# Shaping a minibinder for a thioredoxin-dependent peroxiredoxin

The target is a thioredoxin-dependent peroxiredoxin from Pseudomonadota.

Target sequence: MQVVQITAGMDAPHFELPDADMQPFNIASQLGKKNVVLYFYPRDDTPGCTLEANEFSDLEEEFAKFDTIVIGVSRDDCLSHATFRDKYGLSVLLLSDPDARVCKRYGVMYEKESGAEPGRSVDGHKKMSIKRSTFVIDKQGKLRHVMYGVQAHGHAQEIFNVIKGLK

Starting minibinder: SEEERREKRAIDIKYMKRAIRRYRRLVEKYAAEGEDPAKLRFWQEQLVEAEAFLERLEAGEVDPGSMLAFIRSARNAYR

Backbone model:
């Protein structure tokens, strides 16, 4: 795995991923227009991920007052994202990274120890997962805030407070 | 119970309002692009239907849980 260390002050890596309706979305389209809250989460329709997505969706209008779009990325496919969005009425933009290409570029992949006995997954006792992480990117594409390994509860409000502090 | 139905209706209303905002953005997008009048008309119609559904939902005229079926119907028709 190529080691990628993302820190504040760097240019955010550009990428293009399909959204829940299989339409390509290029993050560079936001340059000069909106700040981006880019968050990575482990899996659709799990309690923590659902809480996080709902809390970000609750703050949609508040983020919009600060010219900010919230984008969630996971390895789930586009159909899973559409189902998840519609089940909970989510208003965050969900992007699909099934081969973890963007996840690796942002350094959010980690090796998760299985809670199960060795050998129960396709690759044995090792499983790559997404460390819940959030990146605040300003209108010039610069990383203003980088958070790896966050907790779901209260995180959206924490990020909104970061957005309010931007110039 | 009646309390459970009220809570589920409140959640459905919240989610329906979010969906309506998304539909408005789609209408704005296709109006600004001007390249696909059929898509614009489709989302304009979905927005009108969604707003009417929200009124019925707020009035208690539809069962809790109908919101998901409504949203999925719009998604399937678009595809």
């Amino acid at each position: 795995m190529q080691v990628v260390q993302i820190t504040a002050g760097m240019d955010a890596p550009h990428f293009e991923l399909p959204d829940a309706d299989m339409q390509p979305f290029n993050i560079a389209s936001q340059l000069g227009k909106k700040n981006v809250v880019l968050y990575f989460y482990p899996r659709d329709d799990t309690p923590g991920c659902t809480l996080e997505a709902n809390e970000f969706s609750d703050l949609e209008e508040e983020f919009a007052k600060f010219d900010t779009i919230v984008i969630g990325v996971s390895r789930d496919d586009c159909l899973s994202h559409a189902t998840f969005r519609d089940k909970y009425g989510l208003s965050v933009l969900l992007l699909s990274d099934p081969d973890a290409r963007v996840c690796k570029r942002y350094g959010v992949m980690y090796e998760k120890e299985s809670g199960a006995e060795p050998g129960r997954s396709v690759d044995g006792h090792k499983k790559m997962s997404i460390k819940r992480s959030t990146f605040v990117i300003d209108k010039q594409g610069k990383l203003r805030h980088v958070m790896y390994g966050v907790q779901a509860h209260g995180h959206a409000q924490e990020i909104f407070n970061v957005i309010k502090g931007l110039k | 119970s009646e309390e459970e139905r009220r809570e589920k209706r409140a959640i459905d209303i919240k989610y329906m309002k979010r969906a309506i905002r998304r539909y408005r953005r789609l209408v704005e997008k296709y109006a600004a692009e001007g390249e696909d009048p059929a898509k614009l008309r489709f989302w304009q119609e979905q927005l009108v239907e969604a707003e009417a559904f929200l009124e019925r939902l707020e009035a208690g005229e539809v069962d809790p849980g109908s919101m998901l079926a409504f949203i999925r119907s719009a998604r399937n028709a678009y595809r």

All structures and outcomes here are computed predictions, and none has been confirmed by experiment.

## Helix 1 and the target's glutamates

What does Arg21His + Glu55Ala do to the starting binder, our first reference? Binder Arg21, on helix 1, forms salt bridges with target Glu60 and Glu61, while binder Glu55, on helix 2, has no stable target contact. The mutant is predicted to be deleterious. It cannot be placed confidently on the target, so the structure does not tell us which mutation is responsible.

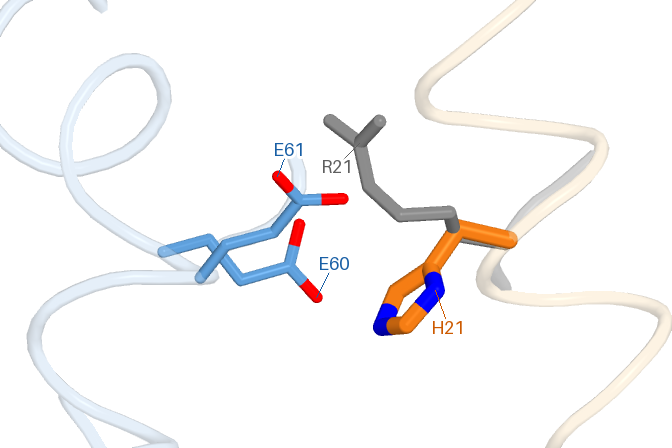
Arg21His overlaid on the reference pose near target Glu60 and Glu61, with the old side chain gray, the new one orange and target residues blue. Dashes in these pictures mark polar contacts in a single prediction; the text goes by what most predictions agree on, which may be fewer bonds.

What about Arg21His + Met67Ala? The same salt bridges are involved, along with Met67 on helix 3, which grazes target Lys87. This pair is predicted to be beneficial and becomes the reference. His21 rests against target Glu60, and Ala67 makes no lasting contact. Binder Arg18 and Arg22 now meet target Ser91, and Arg25 reaches target Leu93, although Lys14 loses its salt bridge to target Asp58. Helix 1 may be seated better, but the opposite outcomes with Arg21His suggest that its partner mutation matters.

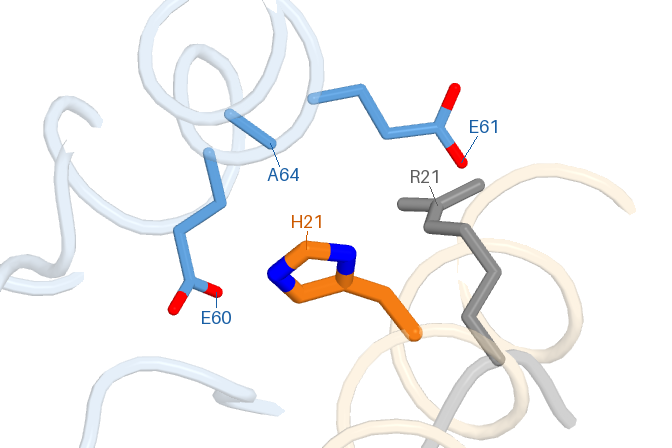
Arg21His beside target Glu60, Glu61 and Ala64.

## Away from the contact surface

How does Leu26Ser + Asp63Glu + Ser66Thr fare? Leu26 lies on helix 1 and the other two in a loop, none steadily touching the target. The trio is predicted to be beneficial and is carried forward. The new side chains also stay out of the interface, so contacts do not explain the gain.

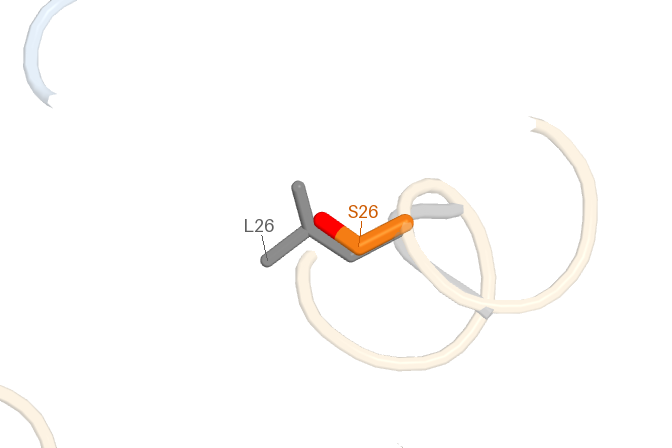
Leu26Ser, with no target residue close enough to draw.

## Around target residues 85 to 93

What happens with Arg22Met + Glu28Asp, both on helix 1? Arg22 lies against target Ser91 and, despite their shared positive charge, target Arg85. Glu28 forms a salt bridge with target Lys34. The result is predicted to be strongly deleterious. The methionine keeps only the contact with target Ser91, and Asp28 loses the bridge. Removing an apparent charge clash brings no net benefit here, perhaps because arginine's polar tip suits this site.

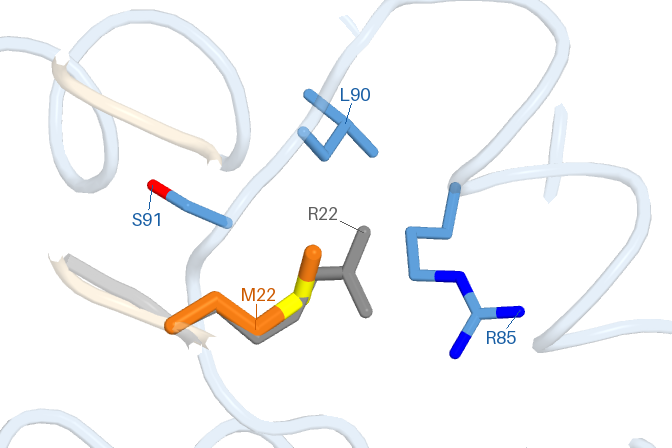
Arg22Met among target Arg85, Leu90 and Ser91.

Does Glu28Ala + Leu68Glu help or hurt? Glu28 pairs with target Lys34, while Leu68 on helix 3 brushes target Asp86, Lys87 and Gly89. This mutant is predicted to be highly deleterious. Ala28 has no steady partner, and Glu68 only skims target Asp86 and Lys87. Putting a carboxylate beside that aspartate may be costly, and new hydrogen bonds elsewhere, including binder Tyr30 to target Gln23, do not rescue the pair.

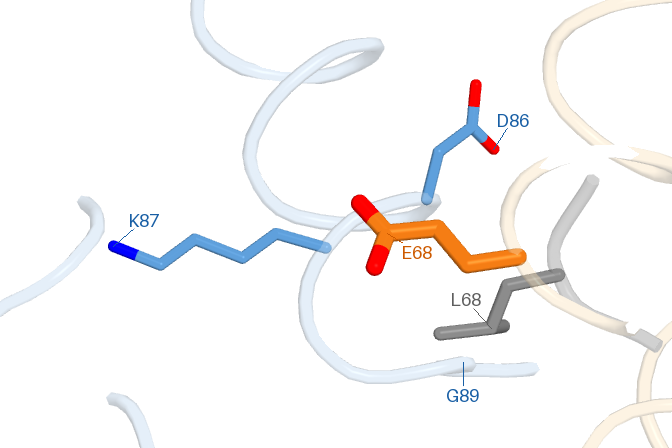
Leu68Glu next to target Asp86, Lys87 and Gly89.

What is the effect of Tyr15Lys + His21Arg? On helix 1, Tyr15 sits against target Gly89 and His21 against target Glu60. The combination is predicted to be strongly deleterious. Arg21 regains its salt bridges to target Glu60 and Glu61 and hydrogen bonds to target Ser91. However, Lys15 hardly reaches target Lys87 and Gly89, and binder Arg25 stops packing against target Ile69 and Leu93. A flat ring can lie closely over glycine, and the lost packing may outweigh the added charge pairs.

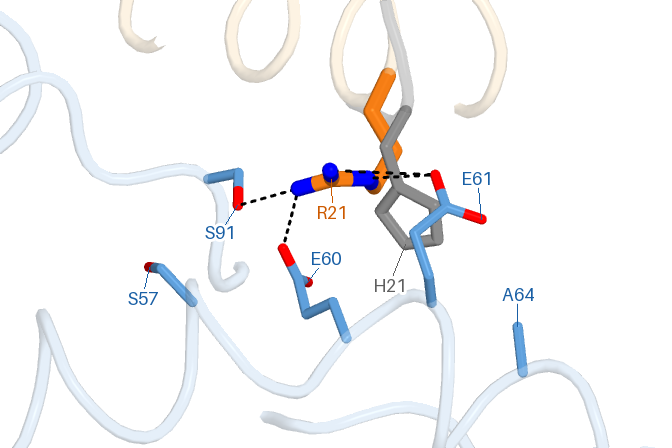
His21Arg with target Ser57, Glu60, Glu61, Ala64 and Ser91.

How does the interface respond to Arg22Asp + Tyr78Thr? Arg22 leans on target Arg85 and Ser91, and Tyr78, in the binder's terminal loop, lightly touches target Gln23. The change is predicted to be severely deleterious, and no reliable pose emerges. Aspartate could in principle attract target Arg85, but it may be too short, or too near target Asp86.

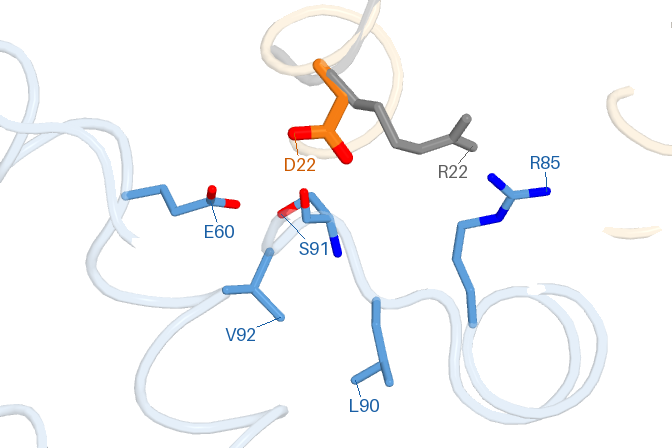
Arg22Asp overlaid on the reference pose near target Glu60, Arg85 and Ser91.

## The binder's arginines and the target's acidic side chains

What comes of Tyr15Trp + Arg18His + Arg75Val? Tyr15 covers target Gly89. Arg18, on helix 1, forms a salt bridge with target Asp58 and hydrogen bonds to target Asn54 and the backbone of target Tyr88 and Gly89. Arg75, in the terminal loop, pairs with target Asp86. Together the mutations are predicted to be strongly deleterious, leaving the binder's position uncertain. Histidine probably cannot span Arg18's network, though all three changes could contribute.

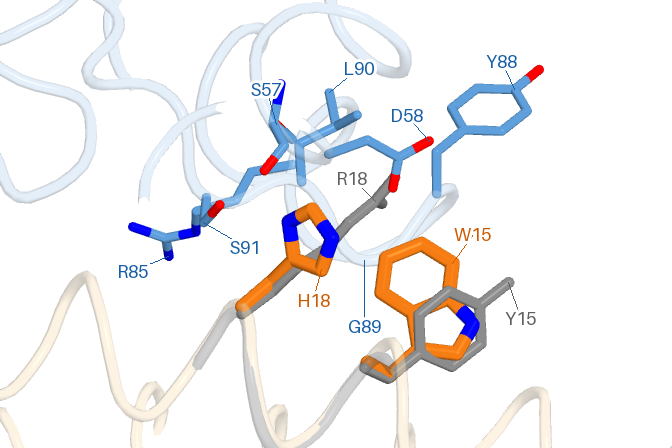
Arg18His and Tyr15Trp overlaid on the reference pose near target Asp58, Tyr88 and Gly89.

And His21Arg + Arg22Lys? His21 touches target Glu60, and Arg22 touches target Arg85 and Ser91. This pair is also predicted to be highly deleterious, with no dependable model of the complex. Lysine preserves the charge at position 22, so charge alone may be insufficient there, but the arginine at position 21 could equally be at fault.

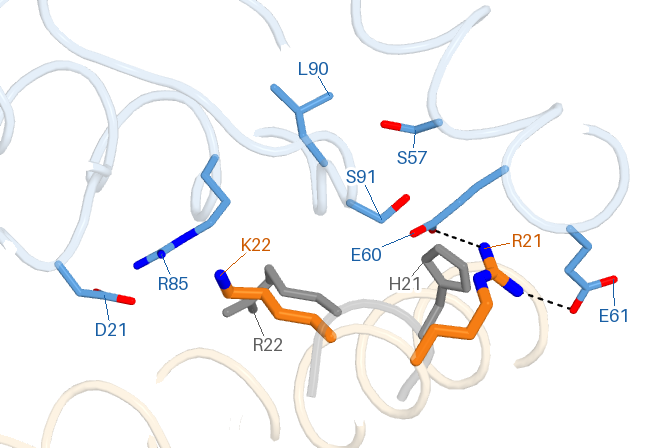
Arg22Lys and His21Arg with target Glu60, Glu61, Arg85 and Ser91.

Where does Arg18Asp + Tyr30Thr lead? Besides its polar bonds, Arg18 lies along target Ser57 and Ser91, while Tyr30, farther down helix 1, grazes target Gln23. The mutant is predicted to be strongly deleterious and has no trustworthy pose. Aspartate cannot donate arginine's hydrogen bonds and would face target Asp58 with a like charge, which plausibly accounts for much of the loss.

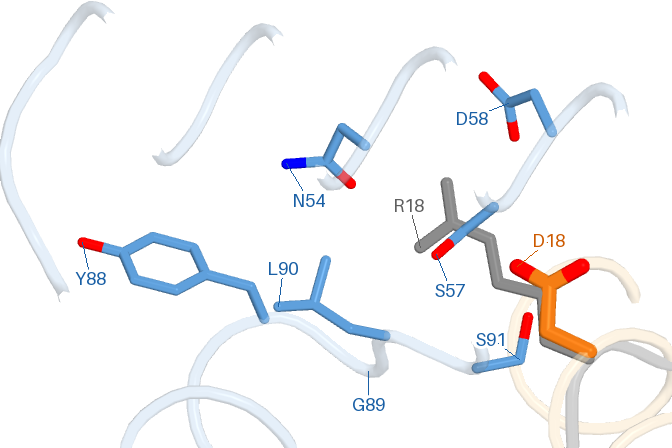
Arg18Asp overlaid on the reference pose near target Asn54, Ser57, Asp58 and Gly89.

What does Arg25Met + Arg75Glu change? Arg25, on helix 1, pairs with target Glu60, hydrogen bonds to the backbone of target Ser91 and packs against target Ile69 and Leu93. Arg75 contacts target Ala82 and Asp86. The outcome is predicted to be severely deleterious, and the new contacts cannot be read with confidence. Methionine could mimic arginine's hydrocarbon stem but lacks its charged tip, and Glu75 may repel target Asp86.

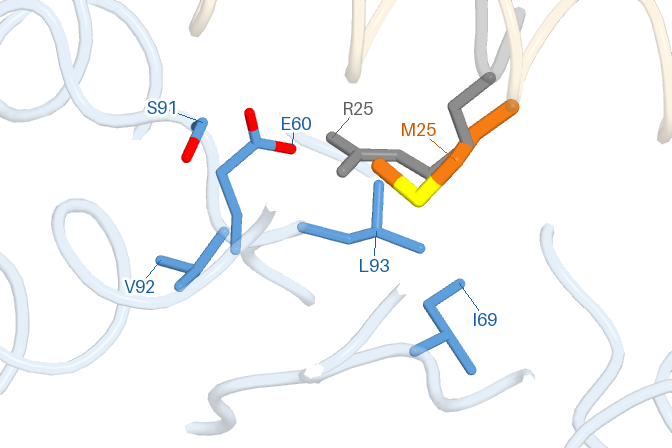
Arg25Met beside target Glu60, Ile69, Ser91 and Leu93.

How about Arg25Asn + Glu28Asp? These positions supply salt bridges to target Glu60 and Lys34, respectively. Shortening both is predicted to be strongly deleterious, with no convincing placement of the binder. Asparagine can hydrogen bond, but it is uncharged and probably too short to cover both the polar and greasy parts of Arg25's site.

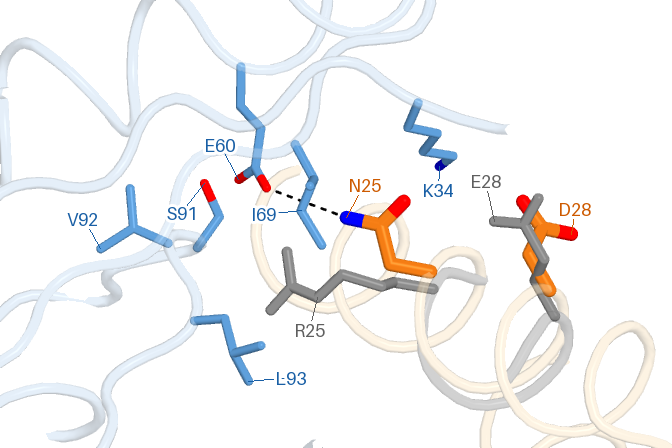
Arg25Asn and Glu28Asp with target Lys34, Glu60, Ile69 and Leu93.

What follows from Arg18Lys + Arg22Tyr? Both arginines touch target Ser91, with Arg18 also bridging to target Asp58. The mutant is predicted to be highly deleterious, and its binding mode is unresolved. Lysine lacks the flat guanidinium group that lets arginine donate hydrogen bonds across a broad edge, and a rigid ring may fit poorly at position 22.

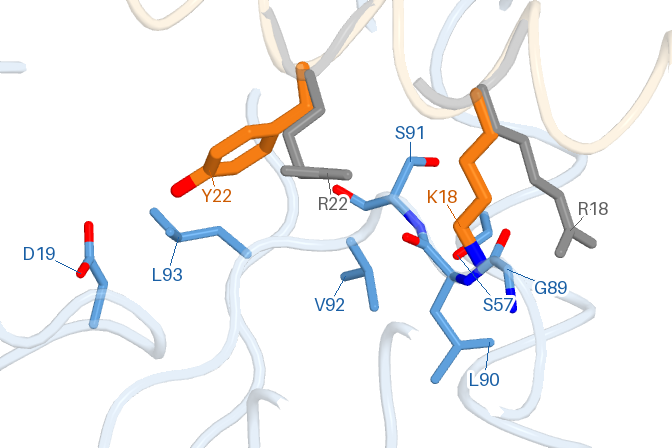
Arg18Lys and Arg22Tyr overlaid on the reference pose near target Ser57, Gly89 and Ser91.

Which way does Ala10Arg + Arg22Ile go? Ala10, early in helix 1, has no regular target partner, while Arg22 rests on target Arg85 and Ser91. This combination is predicted to be strongly deleterious, again without a reliable pose. Arg10 may contribute, but the recurring losses when Arg22 is replaced suggest a need for its particular reach and polar head.

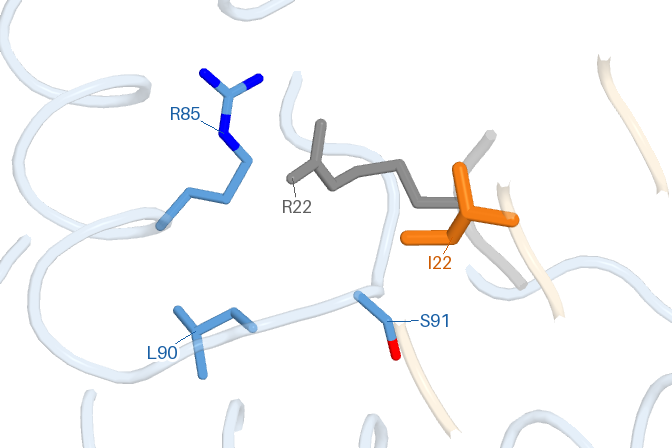
Arg22Ile facing target Arg85, Leu90 and Ser91.

## Helix 2, the terminal loop and their helix 1 neighbors

What does Glu28Ala + Gln46Asn bring? Glu28 holds the salt bridge to target Lys34, and Gln46 on helix 2 makes no consistent target contact. The pair is predicted to be beneficial and becomes the reference. Neither new side chain steadily touches the target, but binder Tyr30 now packs and hydrogen bonds with target Gln23, and binder Trp43 meets target Asp21. Arg18 gives up its bond to target Tyr88, and Arg25 its contact with target Ile69. The salt bridge appears dispensable, perhaps because this flank can settle closer without it. Since Glu28Ala is tolerated here, Leu68Glu looks the likelier culprit in their earlier pairing.

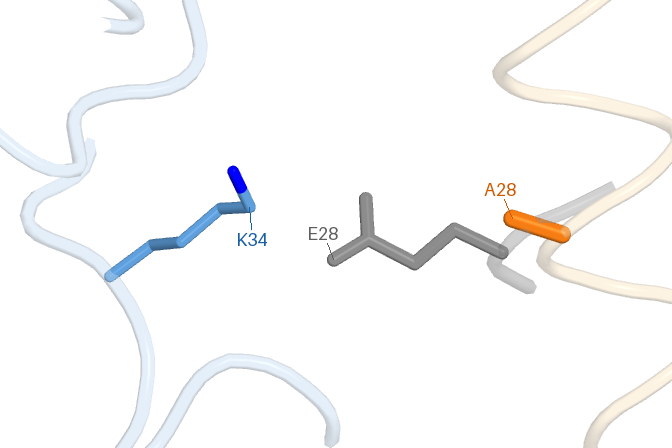
Glu28Ala near target Lys34.

How does Arg22Asn + Tyr78Ile compare? In this reference, Arg22 also forms a salt bridge with target Asp86. Binder Tyr78 now nestles among target Met22, Cys78, Leu79 and Ala82, and hydrogen bonds to the backbone of target Ala20, Cys78 and Leu79. The mutant is predicted to be severely deleterious and cannot be positioned with confidence. Asparagine cannot form the salt bridge and isoleucine has no hydroxyl, so either could be responsible.

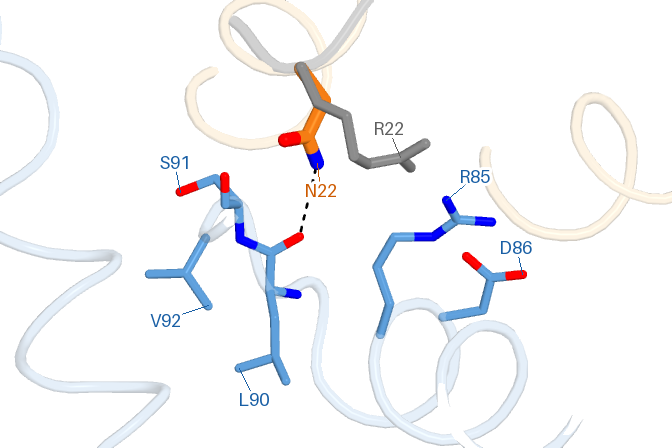
Arg22Asn with target Arg85, Asp86 and Ser91.

What happens with Arg18Tyr + His21Arg + Tyr78Met? Arg18 links target Asn54, Asp58 and Gly89, His21 lies on target Glu60, and Tyr78 occupies the site by target Leu79. The trio is predicted to be strongly deleterious, with no clear binding mode. Disrupting the hydrogen bonds of both Arg18 and Tyr78 is a plausible cause, though the effects cannot be separated.

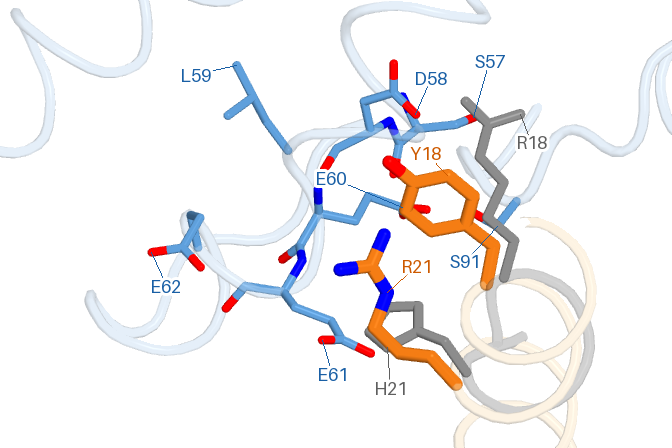
Arg18Tyr and His21Arg overlaid on the reference pose near target Asp58, Glu60, Glu61 and Ser91.

What about Trp43Lys + Leu68Tyr + Tyr78Lys? Trp43 rests on target Asp21, Leu68 skims target residues 86 to 89, and Tyr78 both packs against the target and bonds to its backbone. The mutant is predicted to be highly deleterious. The binder shifts, and although Tyr68 settles against target Asp86 and Lys87, neither lysine finds a steady partner and binder Tyr30 loses target Gln23. The two original aromatic rings probably help hold this flank in place.

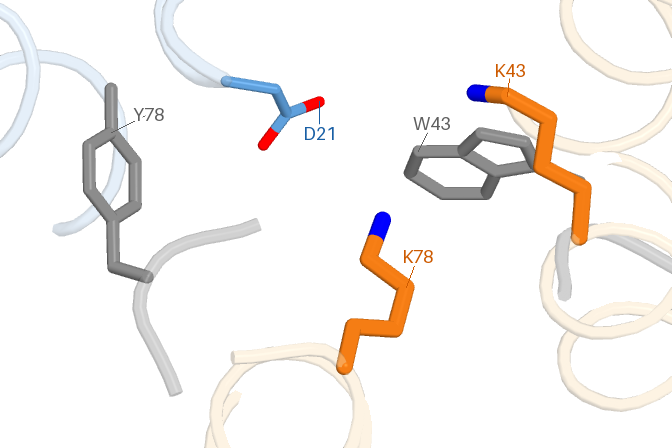
Tyr78Lys and Trp43Lys near target Asp21, with the old binder overlaid on the new pose.

## The whole interface

The best design carries Arg21His + Leu26Ser + Glu28Ala + Gln46Asn + Asp63Glu + Ser66Thr + Met67Ala. Relative to the start, this set is predicted to be strongly beneficial, and the interface is modelled with confidence.

Its sequence: SEEERREKRAIDIKYMKRAIHRYRRSVAKYAAEGEDPAKLRFWQENLVEAEAFLERLEAGEVEPGTALAFIRSARNAYR

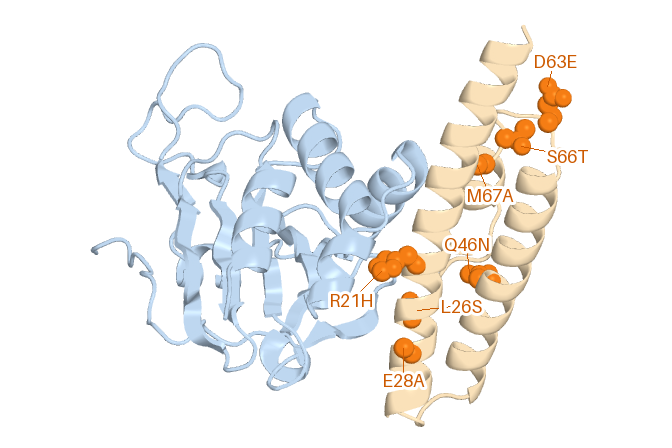
The whole final complex, with the target pale blue, the binder pale orange and side chains that differ from the start as orange spheres.

The predictions favor a binder that presents Arg18, Arg22 and Arg25 along helix 1, opposite target Asp58, Asp86 and Glu60, respectively. Arginine seems suited because it combines charge, hydrogen bonding and a long stem for packing. Every mutant replacing one of them, even with lysine, fares far worse, although each also carries another mutation. Nearby, binder Lys14 pairs with target Asp58, and Tyr15 covers target Gly89.

On the flank, the predictions favor aromatic side chains: Tyr30 at target Gln23, Trp43 at target Asp21, and Tyr78 in a site offering both packing and backbone hydrogen bonds. Helix 3 adds Ile71 and Arg72 against target Asp86.

They disfavor mutants that put acidic residues at binder positions 18, 22, 68 or 75, or trade interface aromatics for lysine. Nor do they reward every possible salt bridge: the preferred design has histidine at position 21 and alanine at position 28, giving up charge pairs while keeping the central arginines and flanking rings engaged.